Predicted effects of side-chain changes in a minibinder against a carbon storage regulator

The target was the carbon storage regulator of Pirellula sp. SH-Sr6A.

Target sequence: MQDFQSPQHGGGVMLSLRRRVGQSIILVADEIRINLRLICRNGDEVLLQVSAVDDSAAGDGEIAAVVKRVRKESFLLKIGKIDVTIWVVNFNDQGVLLSFDAPPEVVIYRREITRSVAAGGSNGSSS

Starting minibinder sequence: QNAVIVIYRNPDGGFVYEFSGEDPFQEVRREAIEILRAIRRARRRGRSKRERRELRELIEELKREYPSEYDWFFDYLLRELEEEEEQ

Modelled complex:
């Protein structure tokens, strides 16, 4: 019996993704597409840019916030009534490790991955 | 956690953005967002050399006004302005 579960299964999803400066993670919830971009790094500090757009629209949307975090800090992103906690876990020569605690309805993926690959992961309901 | 970003739909269209909590970067955050928006607007219009020069001068002036601990952010803005990373 596998002891692994889907990362989007209820009670929150702990997903970890490493990003270099300039790279983004997309979060989709409540038909809103969030672009979380790592824009700067200075020692133990990072700047994260948050932009939002309707999921049906083209582009990355309007910049909503820029937030500074240090290693082991987090922030809460509320998308409508949906809460996502984002942790800045650690740094290495491959980038910054970000961890996401989110309900299973939140789709989270690397921006460069195609929509069709990512869309199959957390929604599964397109047909 | 001591920082919260809230994003929700405006009934009339668009999004409402709210930030709350304590963040040592707070004093430059509003200016940062406005400058980033200005850079993106200029890119969409095929910005002129004059517009780029004016934005560069603004960023450099702000860099002089803020403590040097913010230099890395203003240097990032200058690089974004010069490199045209987005179409």
């Amino acid at each position: 019996m596998q002891d692994f579960q889907s990362p989007q299964h209820g009670g929150g999803v702990m997903l970890s993704l490493r990003r270099r400066v300039g790279q983004s993670i997309i979060l989709v919830a409540d038909e809103i597409r969030i672009n979380l971009r790592l824009i700067c790094r200075n020692g133990d500090e990072v700047l994260l840019q948050v932009s939002a757009v309707d999921d049906s629209a083209a582009g990355d949307g309007e910049i909503a916030a820029v937030v500074k975090r240090v290693r082991k800090e987090s922030f809460l992103l509320k998308i409508g009534k949906i809460d996502v906690t984002i942790w800045v876990v650690n740094f290495n020569d491959q980038g910054v490790l970000l961890s996401f605690d989110a309900p299973p309805e939140v789709v989270i993926y690397r921006r460069e991955i195609t929509r069709s690959v990512a869309a199959g992961g957390s929604n599964g309901s397109s047909s | 956690q001591n920082a919260v970003i809230v994003i929700y739909r405006n009934p009339d269209g668009g999004f409402v953005y709210e930030f709350s909590g304590e963040d040592p970067f707070q004093e430059v955050r509003r200016e940062a967002i406005e400058i980033l928006r200005a850079i993106r607007r200029a890119r969409r219009r095929g910005r002129s050399k004059r517009e780029r020069r004016e934005l560069r001068e603004l960023i450099e002036e702000l860099k002089r006004e803020y403590p040097s601990e913010y230099d890395w952010f203003f240097d990032y803005l200058l690089r974004e302005l010069e490199e045209e990373e987005e179409q």

All structures and binding effects described here were predicted by computation, and none was measured in the laboratory.

1. Changing binder valine 6 to isoleucine and glutamate 80 to tyrosine was predicted to be neutral, so the starting design remained the parent, the best design so far on which each variant was built. On the binder's first strand, Ile6 rested against target Lys78 as valine had. In the third helix, Tyr80 gave up a salt bridge to target Arg37 and found no stable partner, suggesting that this charge pair was dispensable.

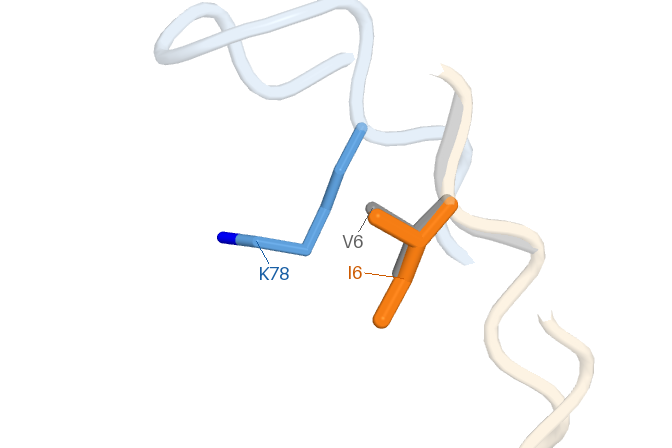
Binder valine 6 to isoleucine beside target Lys78, with the old side chain in gray, the new one in orange and target residues in blue. In every panel, a dashed line is a polar contact in that particular model; only those that persist from model to model count as bonds in the text.

2. With asparagine 2 changed to tryptophan and arginine 29 to alanine, the variant outperformed the parent in silico and replaced it. Loop residue 2 only grazed target Arg69 in either form. In the first helix, Arg29 had hydrogen bonded to the backbone of target Val66; Ala29 packed against that residue instead, and binder Gln26 supplied a backbone hydrogen bond. Removing a long, flexible side chain may have eased the helix's fit, although neither change was tested alone.

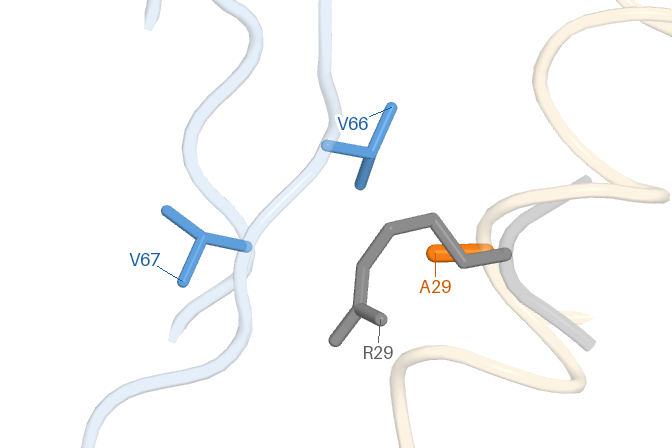
Binder arginine 29 to alanine, shown with target Val66 and Val67.

3. The pairing of valine 4 to threonine with isoleucine 5 to valine made no appreciable difference in silico and was not retained. Thr4, similar in shape to valine, still lay against target Leu76 and Lys78. The shorter Val5 lost target Val67, which binder Phe19 picked up, but kept Ala65, Phe75 and Leu77. Its backbone hydrogen bonds to target Leu76 and Lys78 also survived, and this preserved strand pairing probably explained the tolerance.

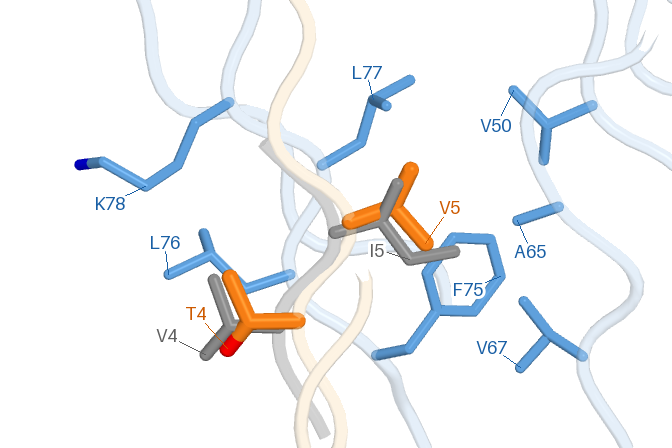
Binder valine 4 to threonine and isoleucine 5 to valine, with target residues including Val67, Phe75, Leu76, Leu77 and Lys78.

4. Changing tryptophan 2 to phenylalanine and phenylalanine 15 to lysine was predicted to be deleterious, and the parent was kept. Residue 2 stayed marginal to the interface. On the second strand, Phe15 had covered target Ile32, Ala52, Val53 and Asp54. Lys15 packed only against Ala52 and formed a salt bridge with Asp54, while binder Arg9 lost its own bridge to that aspartate. The variant thus appeared to sacrifice hydrophobic cover merely to exchange one charge pair for another.

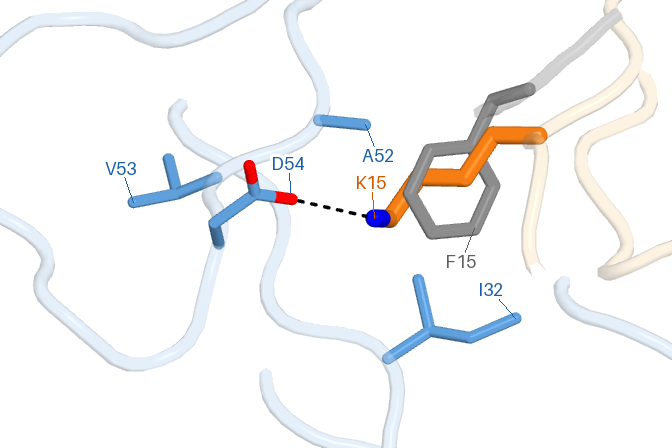
Binder phenylalanine 15 to lysine, shown with target Ile32, Ala52, Val53 and Asp54.

5. A variant combining isoleucine 5 to valine and tyrosine 76 to tryptophan was, by the model, about as likely to bind as the parent, which stayed in place. Val5 again ceded target Val67 to binder Phe19. In the third helix, Trp76 kept the tyrosine's contacts with target Ile39 and Cys40 and also reached Leu47, but binder Trp72 withdrew from target Arg41 and Glu45. The larger ring seemed to redistribute packing without improving it.

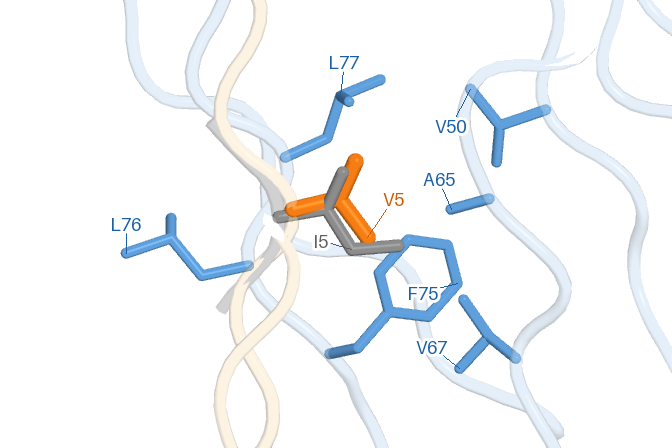
Binder isoleucine 5 to valine among target residues including Ala65, Val67, Phe75 and Leu77.

6. Changing tyrosine 17 to isoleucine and aspartate 23 to phenylalanine gave a variant that underperformed by a wide margin in silico and was discarded. On the second strand, Tyr17 had lain over target Ala64 and Ala65, whereas Ile17 touched Ile63 and Ala64. Loop residue Asp23 had hovered near target Val67, Lys68 and Arg69, and Phe23 settled on Val67. Losing either a flat ring or an acid near basic residues could have been costly, but the contacts did not explain so large a decline.

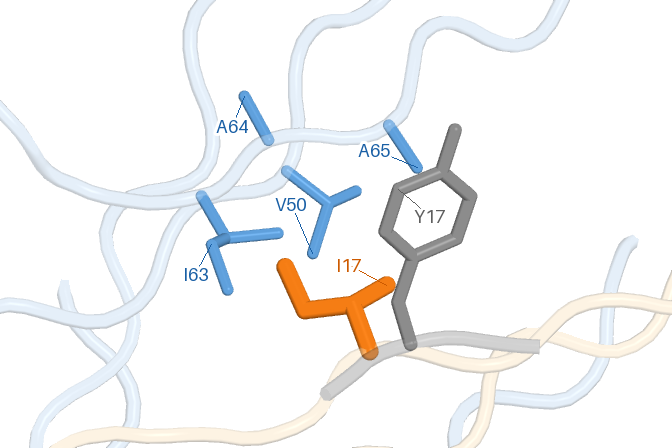
Binder tyrosine 17 to isoleucine, shown with target Val50, Ile63, Ala64 and Ala65.

7. Changing phenylalanine 15 to tryptophan and tryptophan 72 to tyrosine was predicted to be beneficial, and this variant became the parent. Trp15 kept target Ile32 and Ala52, exchanged Val53 for Glu62 and hydrogen bonded to Asp54. In the third helix, Tyr72 retained target Cys40, Arg41, Asn42 and Leu47, left Val46, and hydrogen bonded to Glu45, which the tryptophan had only packed against. Each new ring offered a hydrogen-bond donor to an acidic residue beside a hydrophobic patch, a plausible source of the joint gain.

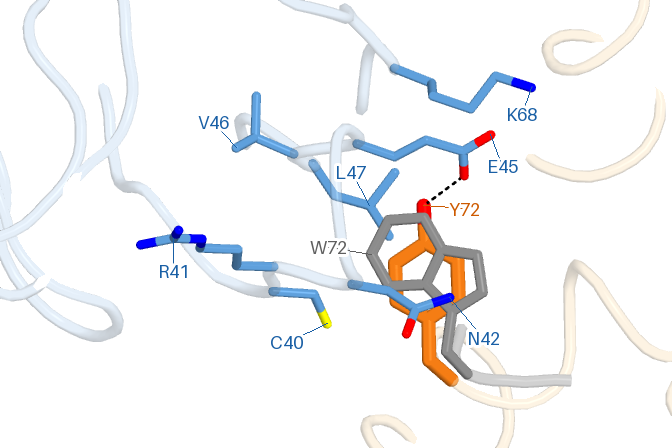
Binder tryptophan 72 to tyrosine, with target residues including Cys40, Arg41, Asn42, Glu45 and Leu47.

8. Changing isoleucine 7 to valine and isoleucine 33 to threonine made the design less likely to bind, by the model, and neither change was kept. On the first strand, Val7 preserved the backbone hydrogen bonds to target Lys78 and Gly80 and still touched Ile34, but fell short of Ala64 and Leu77. In the first helix, Thr33 traded packing on target Ile63, Ala65 and Val66 for a hydrogen bond to the Ala64 backbone. That bond apparently did not offset the nonpolar contact lost across both sites.

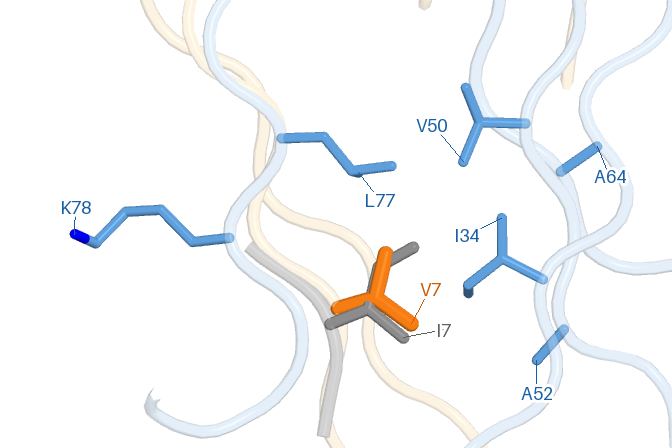
Binder isoleucine 7 to valine, with target residues including Ile34, Ala64 and Leu77.

9. The combination of phenylalanine 19 to tyrosine and tyrosine 72 to glutamate was predicted to be neutral, leaving the parent unchanged. Tyr19, on the second strand, largely drew away from target Val67. Glu72 lost the hydrogen bond to target Glu45 and packed only on Cys40. Meanwhile, binder Ile7 gained target Ala52 and binder Trp15 gained target Val53. Either these gains compensated, or the ring at position 72 mattered less than its broad footprint implied.

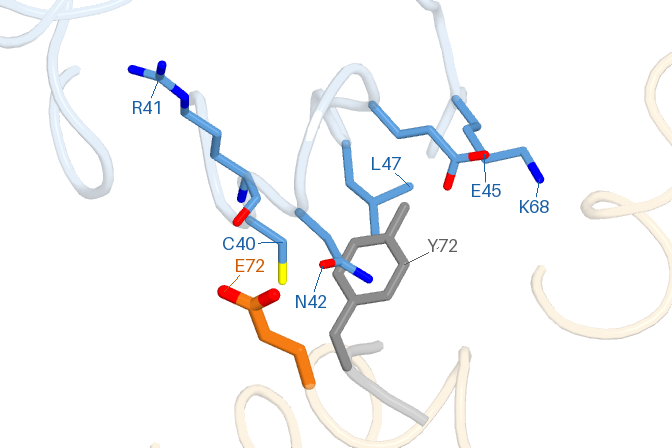
Binder tyrosine 72 to glutamate, with target residues including Cys40, Asn42, Glu45 and Leu47.

10. When valine 6 was changed to aspartate and tyrosine 70 to isoleucine, the variant matched the parent in silico and was not adopted. Asp6 packed against target Lys78 as valine had, without forming a salt bridge. Tyr70, in the third helix, had only skimmed target Lys68, and Ile70 made no lasting contact. Both side chains therefore seemed peripheral to binding.

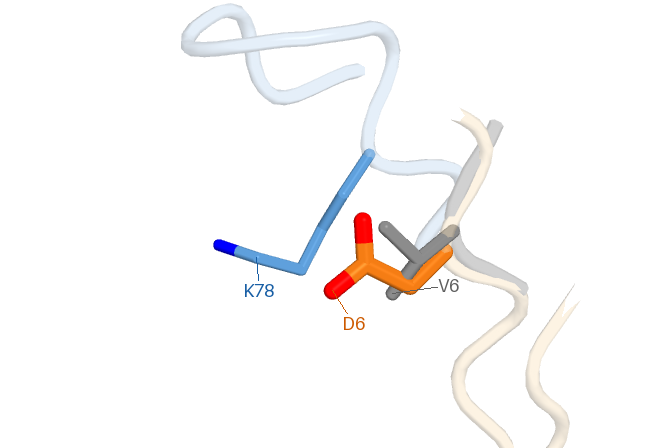
Binder valine 6 to aspartate beside target Lys78.

11. Changing isoleucine 7 to asparagine and tyrosine 76 to phenylalanine was predicted to be strongly deleterious, and the parent stood. Phe76 kept target Ile39 and Cys40. Asn7, however, lost the packing on target Ile34, Ala64 and Leu77 and the backbone hydrogen bonds to Lys78 and Gly80. The binder shifted on the target, and its Ala3 no longer paired with the backbone of target Leu76. A polar amide in a hydrophobic site was the likelier cause of this disruption.

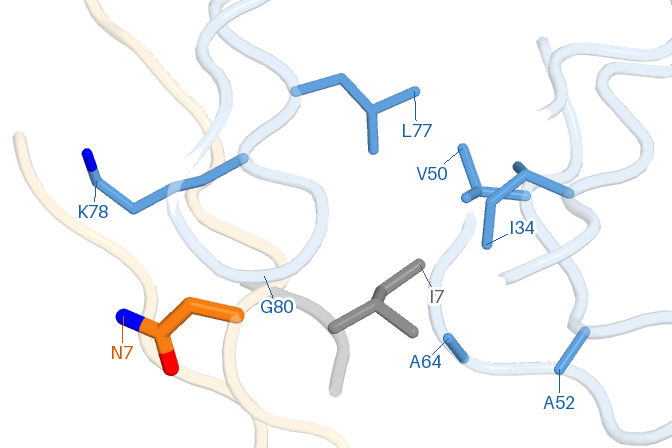
Binder isoleucine 7 to asparagine, with target residues including Ile34, Ala64, Leu77, Lys78 and Gly80.

12. Changing glutamine 1 to asparagine and isoleucine 33 to phenylalanine left the design far less likely to bind, by the model, so both changes were dropped. The terminal residue remained loosely associated with target Arg69 and Glu73. Phe33 kept target Ile63 but exchanged Ala65 and Val66 for Ala64. Binder Arg37 also lost its hydrogen bond to the target Ile63 backbone, and binder Phe19 and Phe25 left target Val67, suggesting that the bulky ring had unsettled the first helix.

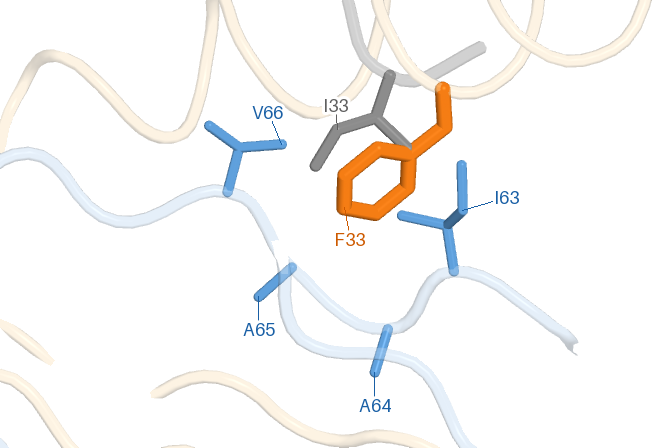
Binder isoleucine 33 to phenylalanine, shown with target Ile63, Ala64, Ala65 and Val66.

13. The variant with isoleucine 7 changed to methionine and tyrosine 72 to valine underperformed severely in silico and was set aside. Met7 kept the isoleucine's contacts and added target Ala52. Val72 lost target Arg41 and the hydrogen bond to Glu45, while binder Phe25 left target Val66 and Val67. Since glutamate had been tolerated at position 72, loss of the ring was an insufficient explanation. Methionine's flexibility, or valine's poor suitability for a helix, may have contributed.

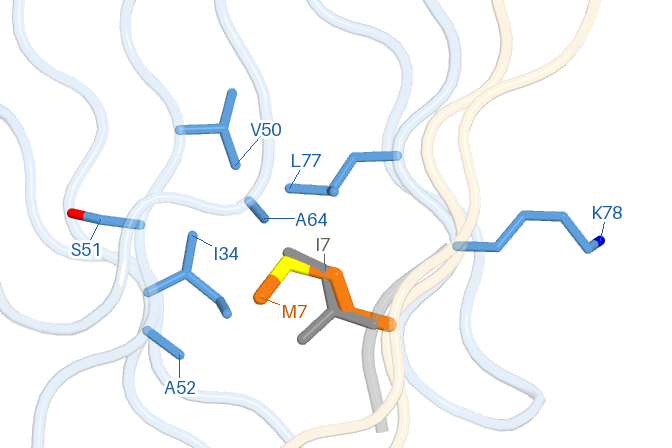
Binder isoleucine 7 to methionine, with target residues including Ile34, Ala52, Ala64 and Leu77.

14. Changing arginine 9 to histidine and isoleucine 33 to valine was predicted to be highly deleterious, and the parent was retained. His9, on the first strand, was shorter and probably uncharged, and it lost the salt bridge to target Asp54. Val33 kept target Ile63 and Ala65 but no longer reached Val66, and binder Gln26 lost its hydrogen bond to that residue's backbone. The effects of the broken charge pair and the thinner packing could not be separated.

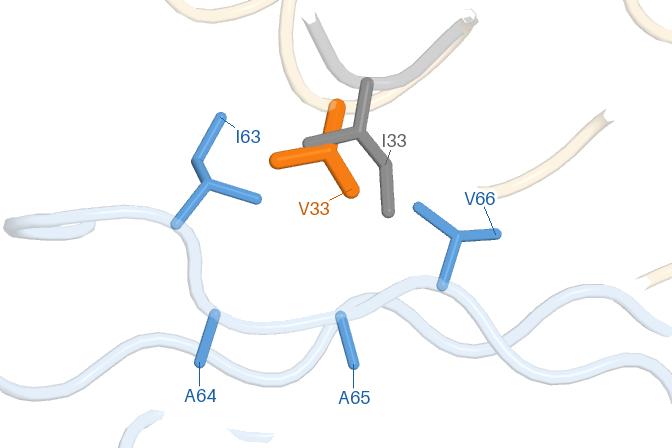
Binder isoleucine 33 to valine, shown with target Ile63, Ala64, Ala65 and Val66.

15. With isoleucine 5 changed to leucine and tyrosine 17 to phenylalanine, the variant was more likely to bind, by the model, and became the parent. Leu5 kept the strand pairing and the packing on target Val50, Ala65 and Leu77, while releasing Val67 and Phe75. Phe17 gave up a hydrogen bond to target Glu62 but still packed on Glu62 and Ala64, and added Ala52 and Ile63. Binder Ile7 and Trp15 gained target Ala52 and Val53, respectively. Removing the hydroxyl may have let the ring settle into this largely nonpolar patch, though the leucine could also have contributed.

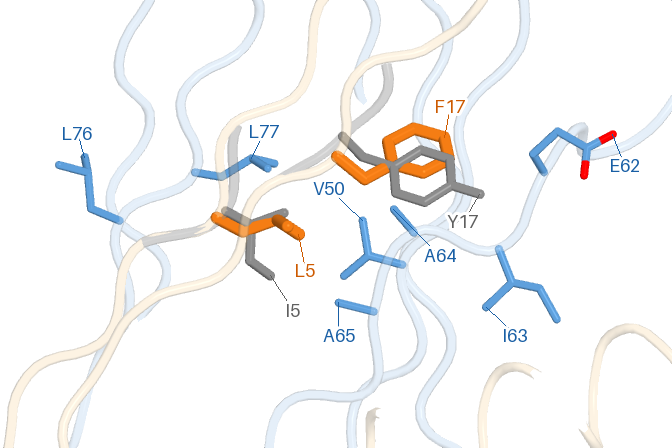
Binder isoleucine 5 to leucine and tyrosine 17 to phenylalanine, with target residues including Val50, Glu62, Ile63, Ala64, Ala65 and Leu77.

16. Changing isoleucine 33 to phenylalanine and tyrosine 76 to isoleucine caused the variant to underperform markedly in silico, and it was not carried forward. Phe33 spread from target Ala65 onto Ile63 and Val66, but binder Asp23 and Phe25 lost their hold on target Lys68. Ile76 no longer reached target Ile39 or Cys40. As in variant 12, a ring at position 33 coincided with losses nearby, consistent with crowding, although the missing tyrosine may have shared responsibility.

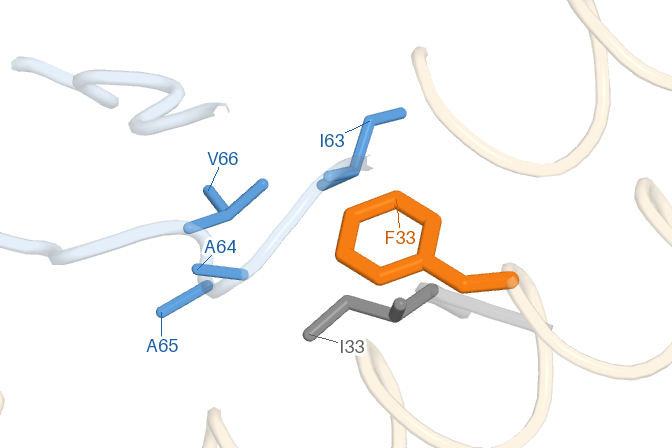
Binder isoleucine 33 to phenylalanine beside target Ile63, Ala64, Ala65 and Val66.

The best design overall was variant 15, which carried Trp2, Leu5, Trp15, Phe17, Ala29 and Tyr72. It had a confidently predicted interface and far outperformed the starting design in silico.

Final minibinder sequence: QWAVLVIYRNPDGGWVFEFSGEDPFQEVAREAIEILRAIRRARRRGRSKRERRELRELIEELKREYPSEYDYFFDYLLRELEEEEEQ

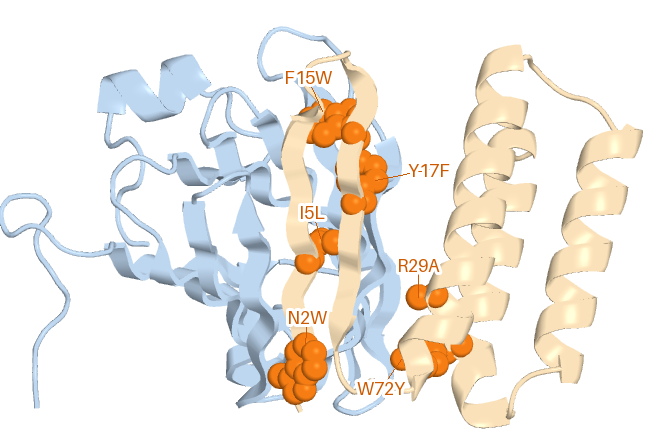
The final complex, with the target in pale blue, the binder in pale orange and the side chains that differ from the start as orange spheres.

Because changes were always made in pairs, the preferences of individual positions remained inferences. The predictions favored a binder strand paired through residues 3, 5 and 7 with the backbone of target Leu76, Lys78 and Gly80. That strand presented aliphatic side chains: leucine at 5 against target Val50, Ala65 and Leu77, and isoleucine at 7 against target Ile34, Ala52, Ala64 and Leu77. Alongside it, the predictions favored aromatic rings, Trp15 and Phe17, over the target surface around Ile32, Ala52 and Ala64, with binder Arg9 paired to target Asp54.

In the first helix, the favored designs had alanine at 29 and isoleucine at 33, near target Ala65 and Val66. The unchanged binder residues Phe25, Leu36, Arg37 and Arg40 engaged the target between Gly61 and Lys68. In the third helix, Tyr72 and Tyr76 covered the region around target Cys40, with some latitude at both, while binder positions 4, 6, 70 and 80 tolerated the changes tried. The predictions argued against replacing Ile7 or Ile33 with smaller, bulkier or polar residues, removing the rings at 15 or 17, or giving up the arginine at 9.